Reshaping a nanobody against an anti-sigma factor antagonist

The target was an anti-sigma factor antagonist from a Bacteroidota bacterium: MISISRINKAYILSFPDTSRFDIVLSKELEEQINQFTENGSCRIVLNLKGIHFIDSKGFAMLVRVAKMAEEKKYSFEICNVSEEVKELINIMDFNDVLKVFSERLVAPY

The starting binder was a nanobody of 125 residues: DVQLVESGGGLVQPGGSLRLSCAASGRSVSTLYMGWFRQAPGKAREFVVAIDTDGDVLDAVSLEGRFTISRDNAKNTVYLQINSLRPEDTAVYYCASREVTSGYYYTLDSDLDYWGQGTLVTVSS

This is the structural model for those sequences.
């Protein structure tokens, strides 16, 4: 299940109940993001804490959302990426496409 | 060494309002990330609302803005105002906190270090 929280104008999507980013989760996530971005500019923060594996279809969805964000001028950021997922991103050569992909080092203050 | 004590839970009617309190000791609430979580019977504990050290508020979108957090630094207390209560809001409500060192949005229960005992809110139908 996707947990959605809001701070200021950012939507933060988290995954408290799973460690795998599969096709079912990616479909649900894409639907949620589409709803938030339909009415204007916003910030989407994908919090991958607890996620230790993303399959190829999950990555395809992330790349699709990142490209749509650039096209539609909304912000798409990914944070709390595990070392396992970082290695997968490197192996699949998605670093340039997911350049909003970063660890946030700053707490809200 | 932060201690959190919730109070204000009880039985309320649908459509009503309730204010929960979380008294902190050991550290000033102005230096802590303070949040509220809840656990309905048979469900996982879920994020409700939080306030960071800057005063920025995070809230769960599914709760439709019915839950408001505020902070009183002089009393070292945070509050949860619950409005338009519904039967599905029946849960044990927990105050939780952590020191802000570095990091990210703290909306998972594993992100929080200090927890109160919880206070039960029952919304009769």
């Amino acid at each position: 299940m996707i947990s959605i929280s809001r701070i200021n104008k950012a939507y933060i999507l988290s995954f408290p109940d799973t460690s795998r980013f599969d096709i079912v989760l990616s479909k649900e996530l894409e639907e949620q993001i589409n709803q938030f971005t339909e009415n204007g500019s916003c910030r989407i923060v994908l919090n991958l804490k607890g996620i230790h594996f993303i399959d190829s279809k999950g990555f395809a969805m992330l790349v699709r959302v990142a490209k749509m964000a650039e096209e539609k001028k909304y912000s798409f950021e990914i944070c709390n990426v595990s070392e396992e997922v970082k290695e997968l991103i490197n192996i699949m050569d998605f670093n340039d496409v997911l350049k909003v992909f970063s660890e946030r080092l700053v707490a809200p203050y | 060494d932060v201690q959190l004590v919730e109070s204000g839970g009880g039985l309320v009617q649908p459509g009503g309002s309730l204010r929960l309190s979380c008294a902190a000791s050991g550290r000033s609430v102005s230096t802590l990330y303070m949040g509220w979580f809840r656990q309905a019977p048979g469900k996982a504990r879920e994020f409700v609302v939080a306030i960071d050290t800057d005063g920025d508020v995070l809230d769960a979108v599914s709760l439709e803005g019915r839950f408001t957090i505020s902070r009183d630094n002089a009393k070292n207390t945070v509050y949860l105002q619950i409005n338009s209560l519904r039967p599905e809001d029946t849960a044990v409500y927990y105050c939780a906190s952590r020191e802000v060192t570095s990091g990210y949005y703290y909306t998972l229960d594993s992100d929080l270090d200090y927890w109160g005992q919880g206070t039960l809110v029952t919304v009769s139908s």

The site lay along the target's N-terminal strands and neighboring loops. The binder's D59, in CDR2, and V61, in the framework, formed backbone hydrogen bonds with target R6 and I4. From CDR3, Y105 covered hydrophobic target residues I7, I12 and V45, while L108 and D111 met target K49. Numbering is sequential along each chain and follows no antibody scheme. The structures and binding effects described here, however plausible, were computed rather than measured.

With Y106R+L108I, the starting sequence was predicted to remain the better binder, and it stayed the working design. L108 had rested against target P16 and K49, whereas Y106 had no consistent partner. The mutant could not be placed reliably on the target, so neither substitution could be singled out.

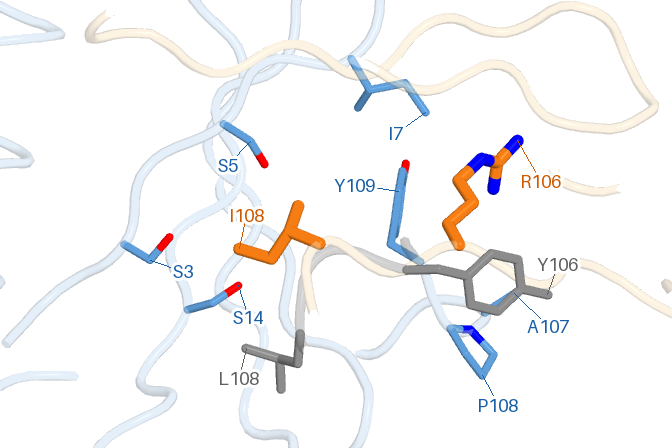
L108I and Y106R are shown with old side chains in gray, new ones in orange, and target residues including S14 and P108 in blue. These views use one predicted model apiece and draw its polar contacts as dashes; the discussion ignores those that don't recur across predictions.

The L58G+Y104F+Y106N+L108D mutant was predicted to bind more weakly than the working design. Its position was uncertain, but it gave up two leucines that had touched target I7, P16 and K49. Glycine and aspartate probably could not replace that nonpolar surface.

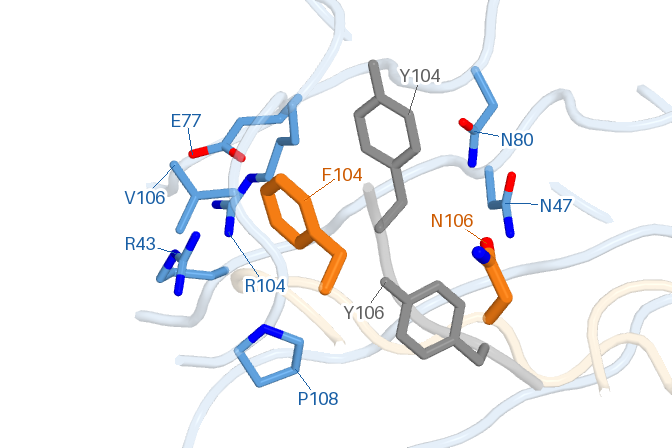
Y104F and Y106N are overlaid on the earlier pose, near target N47, N80 and P108.

Given L58V+T107L+D111Y, the binder was expected to bind the target worse. T107 had hydrogen-bonded to target S14, and D111 had formed a salt bridge with target K49. No dependable structure emerged, but leucine lacks the hydroxyl and tyrosine the charge that those interactions used.

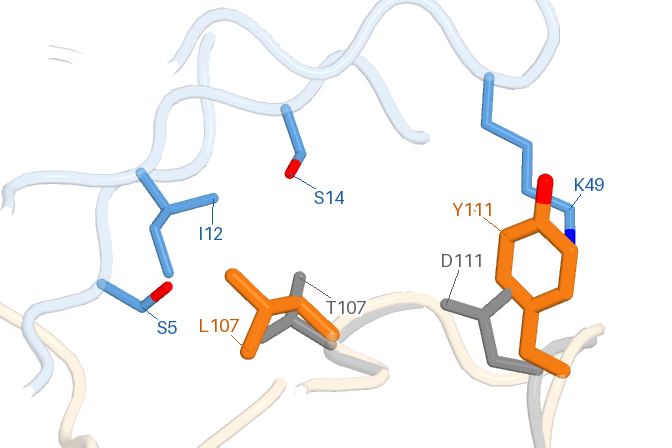
T107L and D111Y are overlaid on the earlier pose, near target S14 and K49.

Once T101S+T107S was introduced, the nanobody became a tighter predicted binder, and this mutant became the working design. Position 101 had no regular partner before or after. S107 only grazed target S14, where threonine had made a hydrogen bond, while L58 gained contact with target S5. The contacts did not clearly explain the gain.

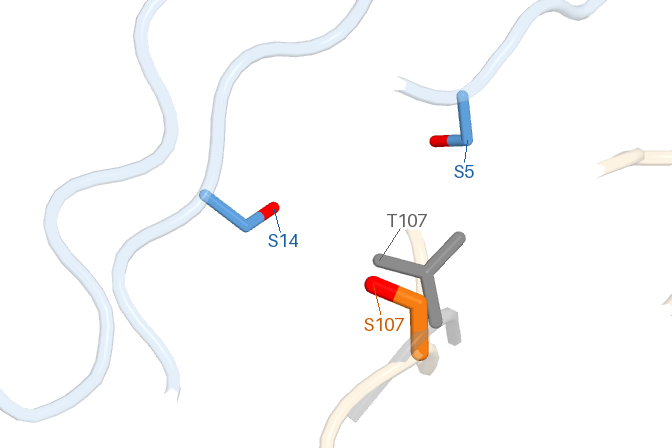
T107S is shown with target S5 and S14.

With L58F, the modelled hold on the target loosened sharply. Leucine had fitted against target S5, R6 and I7, and the mutant found no convincing placement. Because this substitution came alone, it suggested that a rigid aromatic ring fits poorly against this stretch of strand.

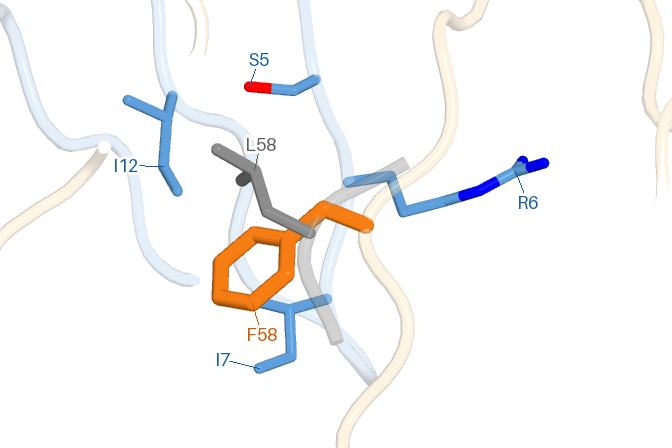
L58F is shown with target S5, R6, I7 and I12.

Given D56T+L58Q+G103E+Y104K, binding was expected to improve, and all four were carried forward. Q58 still lay against target S5 and I7, and added a hydrogen bond to that serine, something a leucine side chain cannot offer. T56 lost aspartate's hydrogen bond to target N8. Positions 103 and 104 traded backbone hydrogen bonds with target P108 and N80 for packing against the target's tail, P108 and Y109. The credit could not be divided among them.

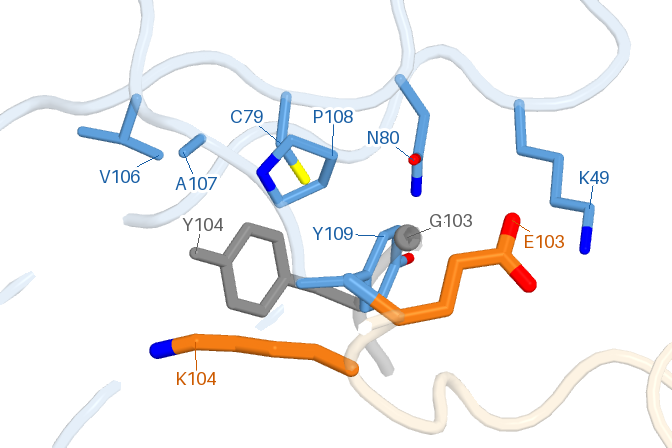
Y104K and G103E are shown with target K49, N80, P108 and Y109.

T56W+Y105M+Y106R left the working design the better predicted binder by far. The replaced residues had only brushed target I7, N8 and Y109, and the mutant had no reliable structure, so the contacts did not account for so large a loss.

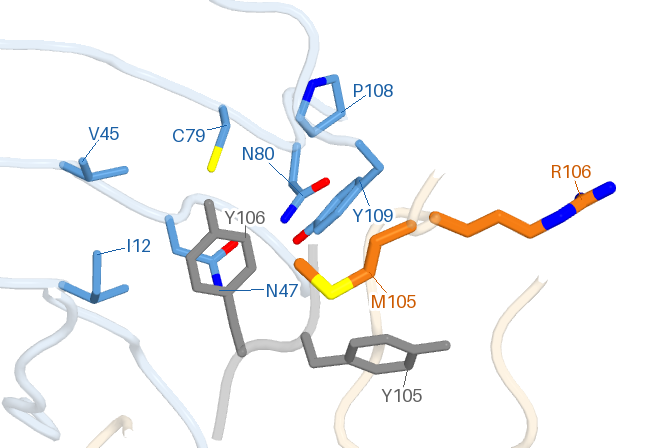
Y105M and Y106R are overlaid on the earlier pose, near target I12, V45 and Y109.

The D59G mutant was computed to bind far more weakly than the working design. D59 had held target R6 through both a backbone hydrogen bond and a salt bridge. The mutant's placement was unresolved, but glycine removes the charge, and its flexibility may also unsettle the backbone pairing.

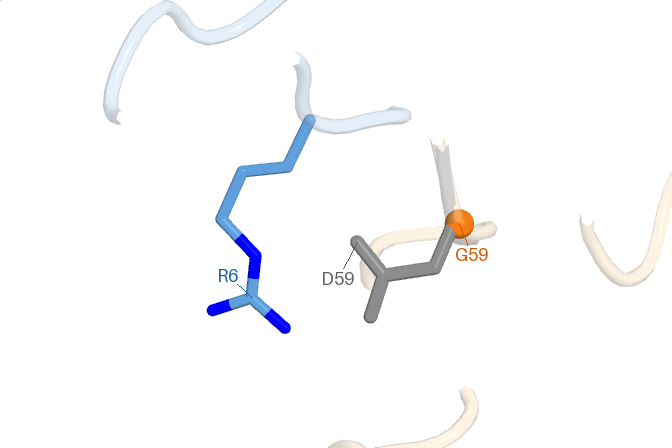
D59G is overlaid on the earlier pose, beside target R6.

Given S102E, the binder was expected to bind about as before, and S102 was retained. Serine had lain against target Y109 and shared a backbone hydrogen bond with it, whereas glutamate merely skimmed target P108. That grip on the target's last residue therefore seemed dispensable.

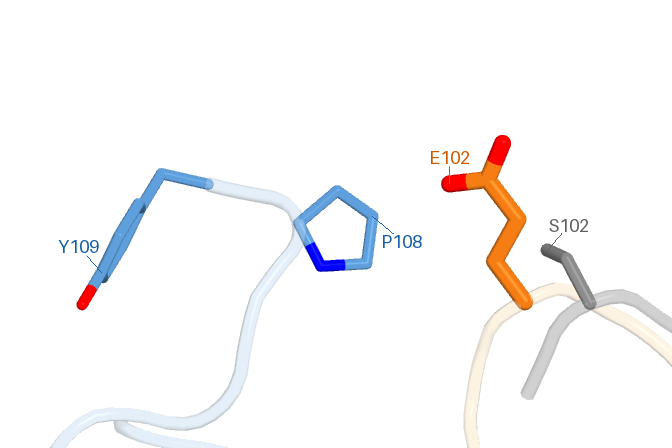
S102E is shown with target P108 and Y109.

Once E103R+Y105F+Y106L+D111S was introduced, the nanobody became a much weaker predicted binder, with no trustworthy pose. E103 had touched target Y109, and D111 had paired with target K49. Removing two acids and adding an arginine plausibly made the loop a poorer partner for that lysine.

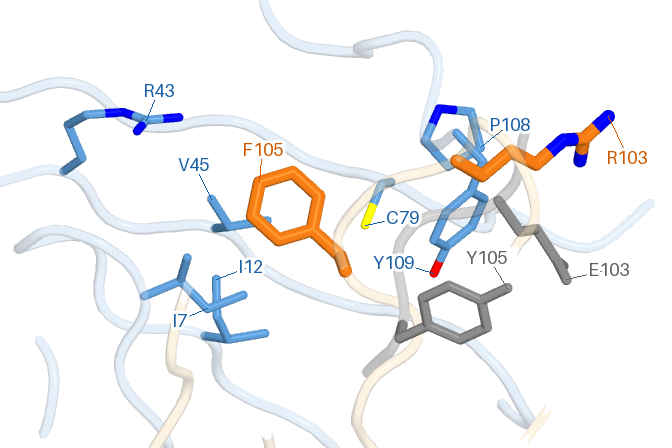
Y105F and E103R are overlaid on the earlier pose, near target I7, R43 and Y109.

With Y33V+D109E+L112Y, the modelled hold tightened, and this mutant became the working design. None of these positions consistently touched the target before or after, so the effect was presumably indirect. Elsewhere, T56 settled against target I7 and S107 hydrogen-bonded to target S14, while S102 lost its packing against target Y109.

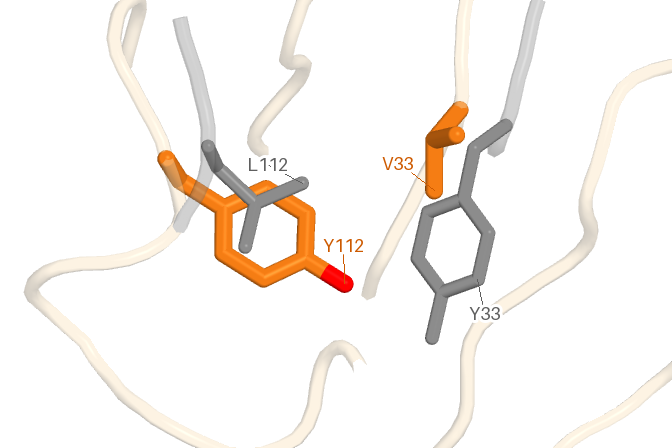
Y33V and L112Y are shown, with no target residue close enough to draw.

Given E103G+K104S+Y105R+D113V, binding was expected to diminish. E103 had by now formed a salt bridge with target K49, K104 had touched target P108, and Y105 had nestled among target I7, I12, V45 and C79. These contacts vanished as the binder shifted, and new hydrogen bonds from V57 to target N8 apparently did not compensate. A charged arginine probably suited the hydrophobic patch poorly.

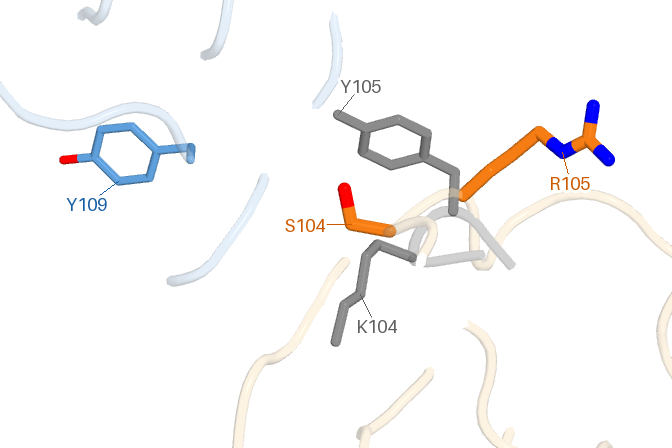
Y105R and K104S are shown near target Y109, with the old binder overlaid on the new pose.

Against V57Y+D59P+Y105D+L108M, the working design was predicted to be much the better binder. The mutant could not be positioned with confidence. Proline has neither the charge that D59 offered target R6 nor a backbone NH for strand pairing, and aspartate at 105 would bring a charge to the hydrophobic patch. Either could have contributed.

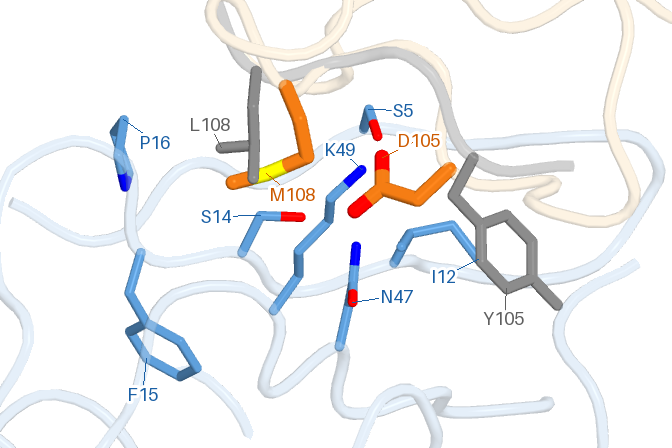
Y105D and L108M are overlaid on the earlier pose, near target I12, P16 and K49.

The Q58Y mutant was computed to bind far more weakly than the working design. Tyrosine still reached target I7 but lost both the hydrogen bond and the packing with target S5. Together with L58F, this suggested that position 58 accommodates a slender side chain much better than a ring.

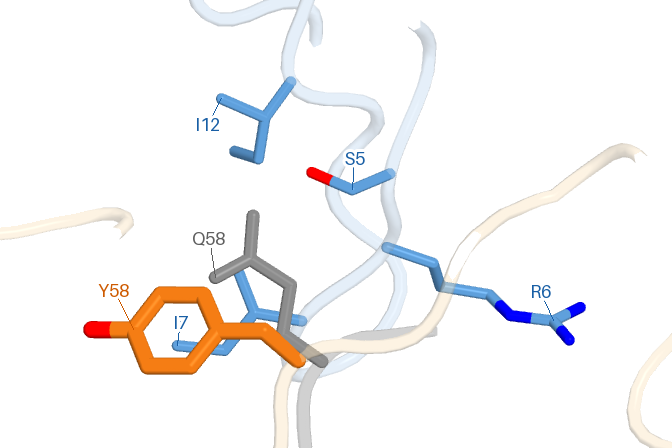
Q58Y is shown with target S5, R6, I7 and I12.

Given D59G+R98Y+Y105G+D111E, the binder was expected to bind much worse, and its pose was uncertain. Replacing R98 removed a positive charge near target K49, which might have helped in isolation. However, the mutant also lost the ring of Y105 and repeated D59G, already very costly alone.

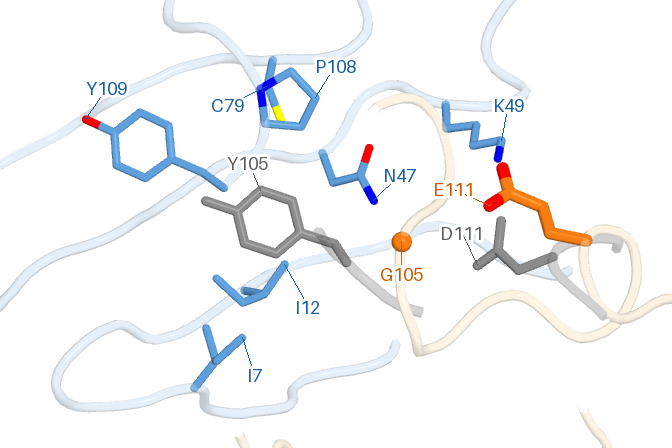
Y105G and D111E are overlaid on the earlier pose, near target I7, I12 and K49.

Once Q58I+L108G was introduced, the nanobody became a far weaker predicted binder with no clear placement. Isoleucine cannot make glutamine's hydrogen bond to target S5, and glycine has no side chain to lay against target P16 and K49. Both CDR2 and CDR3 probably lost support.

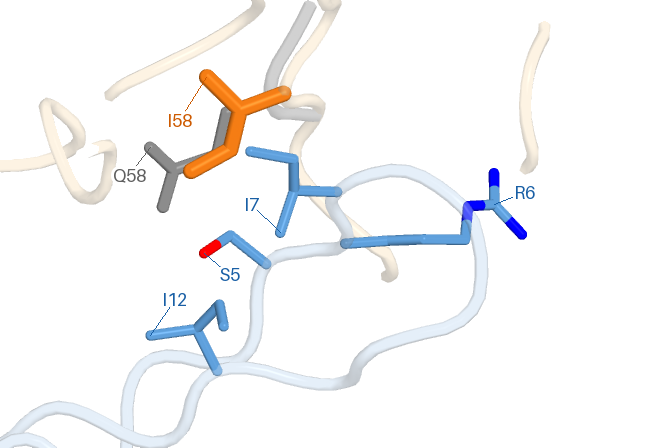
Q58I is shown with target S5, R6, I7 and I12.

With E103R+K104F+Y105E+S107H, the modelled hold loosened greatly. R103 gave up the salt bridge with target K49 and sat near the similarly charged target R43. E105 left the hydrophobic patch and hydrogen-bonded to target N80. Although F104 took over target I12 and V45, and H107 kept the bond to target S14, these apparently could not offset the losses.

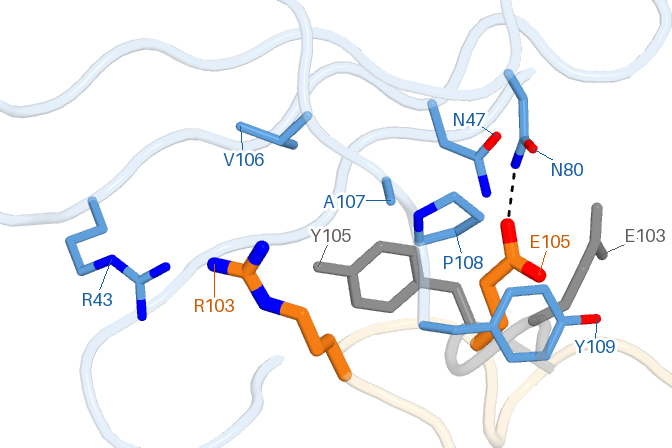
Y105E and E103R are shown with target R43, N80 and P108.

Given D52L, binding was expected to improve greatly, and the substitution joined the working design. Aspartate had made no lasting contact, whereas leucine lay against target I7, and L108 also gained contact with target S14. Burying a carboxylate beside a hydrocarbon side chain carries a cost in lost hydration, so a nonpolar partner for that isoleucine probably explained the gain.

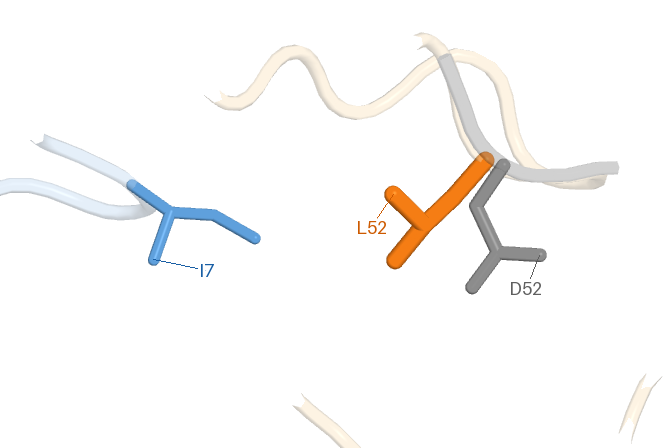
D52L is shown with target I7.

L52Y+Q58L+E103L+L108Y left the working design the far better predicted binder. Y52 still touched target I7, and Y108 added hydrogen bonds to the backbone of target F15 and K49. However, position 58 lost its hydrogen bond to target S5, position 103 its polar links to target K49 and N80, and S107 its bond to target S14. The new contacts seemed to be worth less than those surrendered.

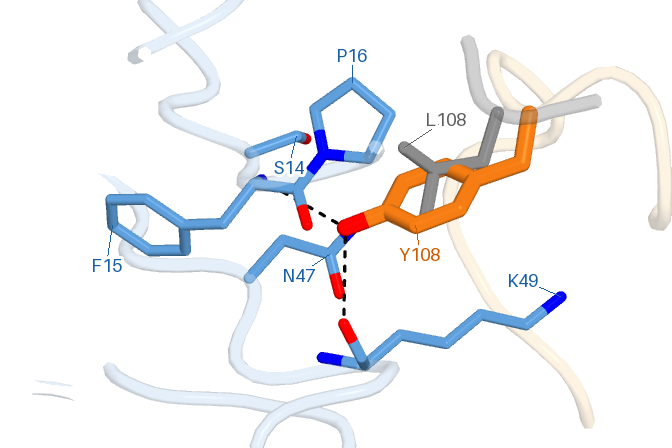
L108Y is shown with target S14, F15, P16, N47 and K49.

The best design overall carried Y33V+D52L+D56T+L58Q+T101S+G103E+Y104K+T107S+D109E+L112Y. Its interface was modelled with confidence, and it was predicted to bind far better than the start. Its sequence was: DVQLVESGGGLVQPGGSLRLSCAASGRSVSTLVMGWFRQAPGKAREFVVAILTDGTVQDAVSLEGRFTISRDNAKNTVYLQINSLRPEDTAVYYCASREVSSEKYYSLESDYDYWGQGTLVTVSS

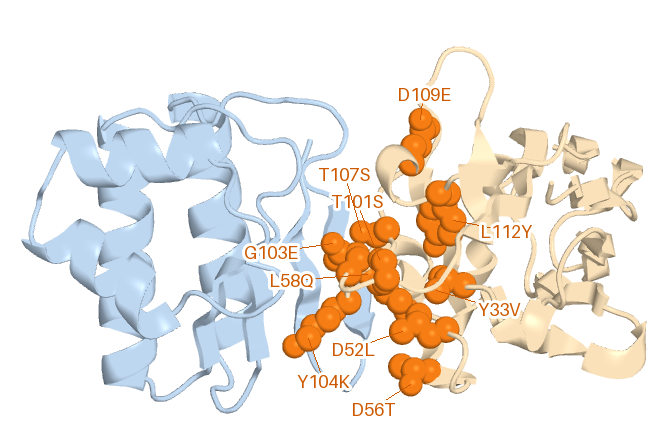
The final complex is shown with the target in pale blue, the binder in pale orange, and side chains that differ from the start as orange spheres.

Along the target's first strand, the predictions favored a binder that paired backbones through D59 and V61 and kept the charge of D59 for target R6. They favored nonpolar cover for target I7, especially leucine at 52, and glutamine at 58, which could both pack against the strand and hydrogen-bond to target S5. Single substitutions gave the clearest warnings, against an aromatic ring at 58, glycine at 59 and aspartate at 52.

In CDR3, the evidence came mostly from combined substitutions and was less direct. The predictions favored tyrosine at 105 over the hydrophobic patch, a small hydroxyl side chain at 107 for target S14, leucine at 108 against target P16, and acids at 103 and 111 around target K49. They weighed against putting a charge at 105, stripping away the leucine at 108, or trading those acids for neutral or positive side chains.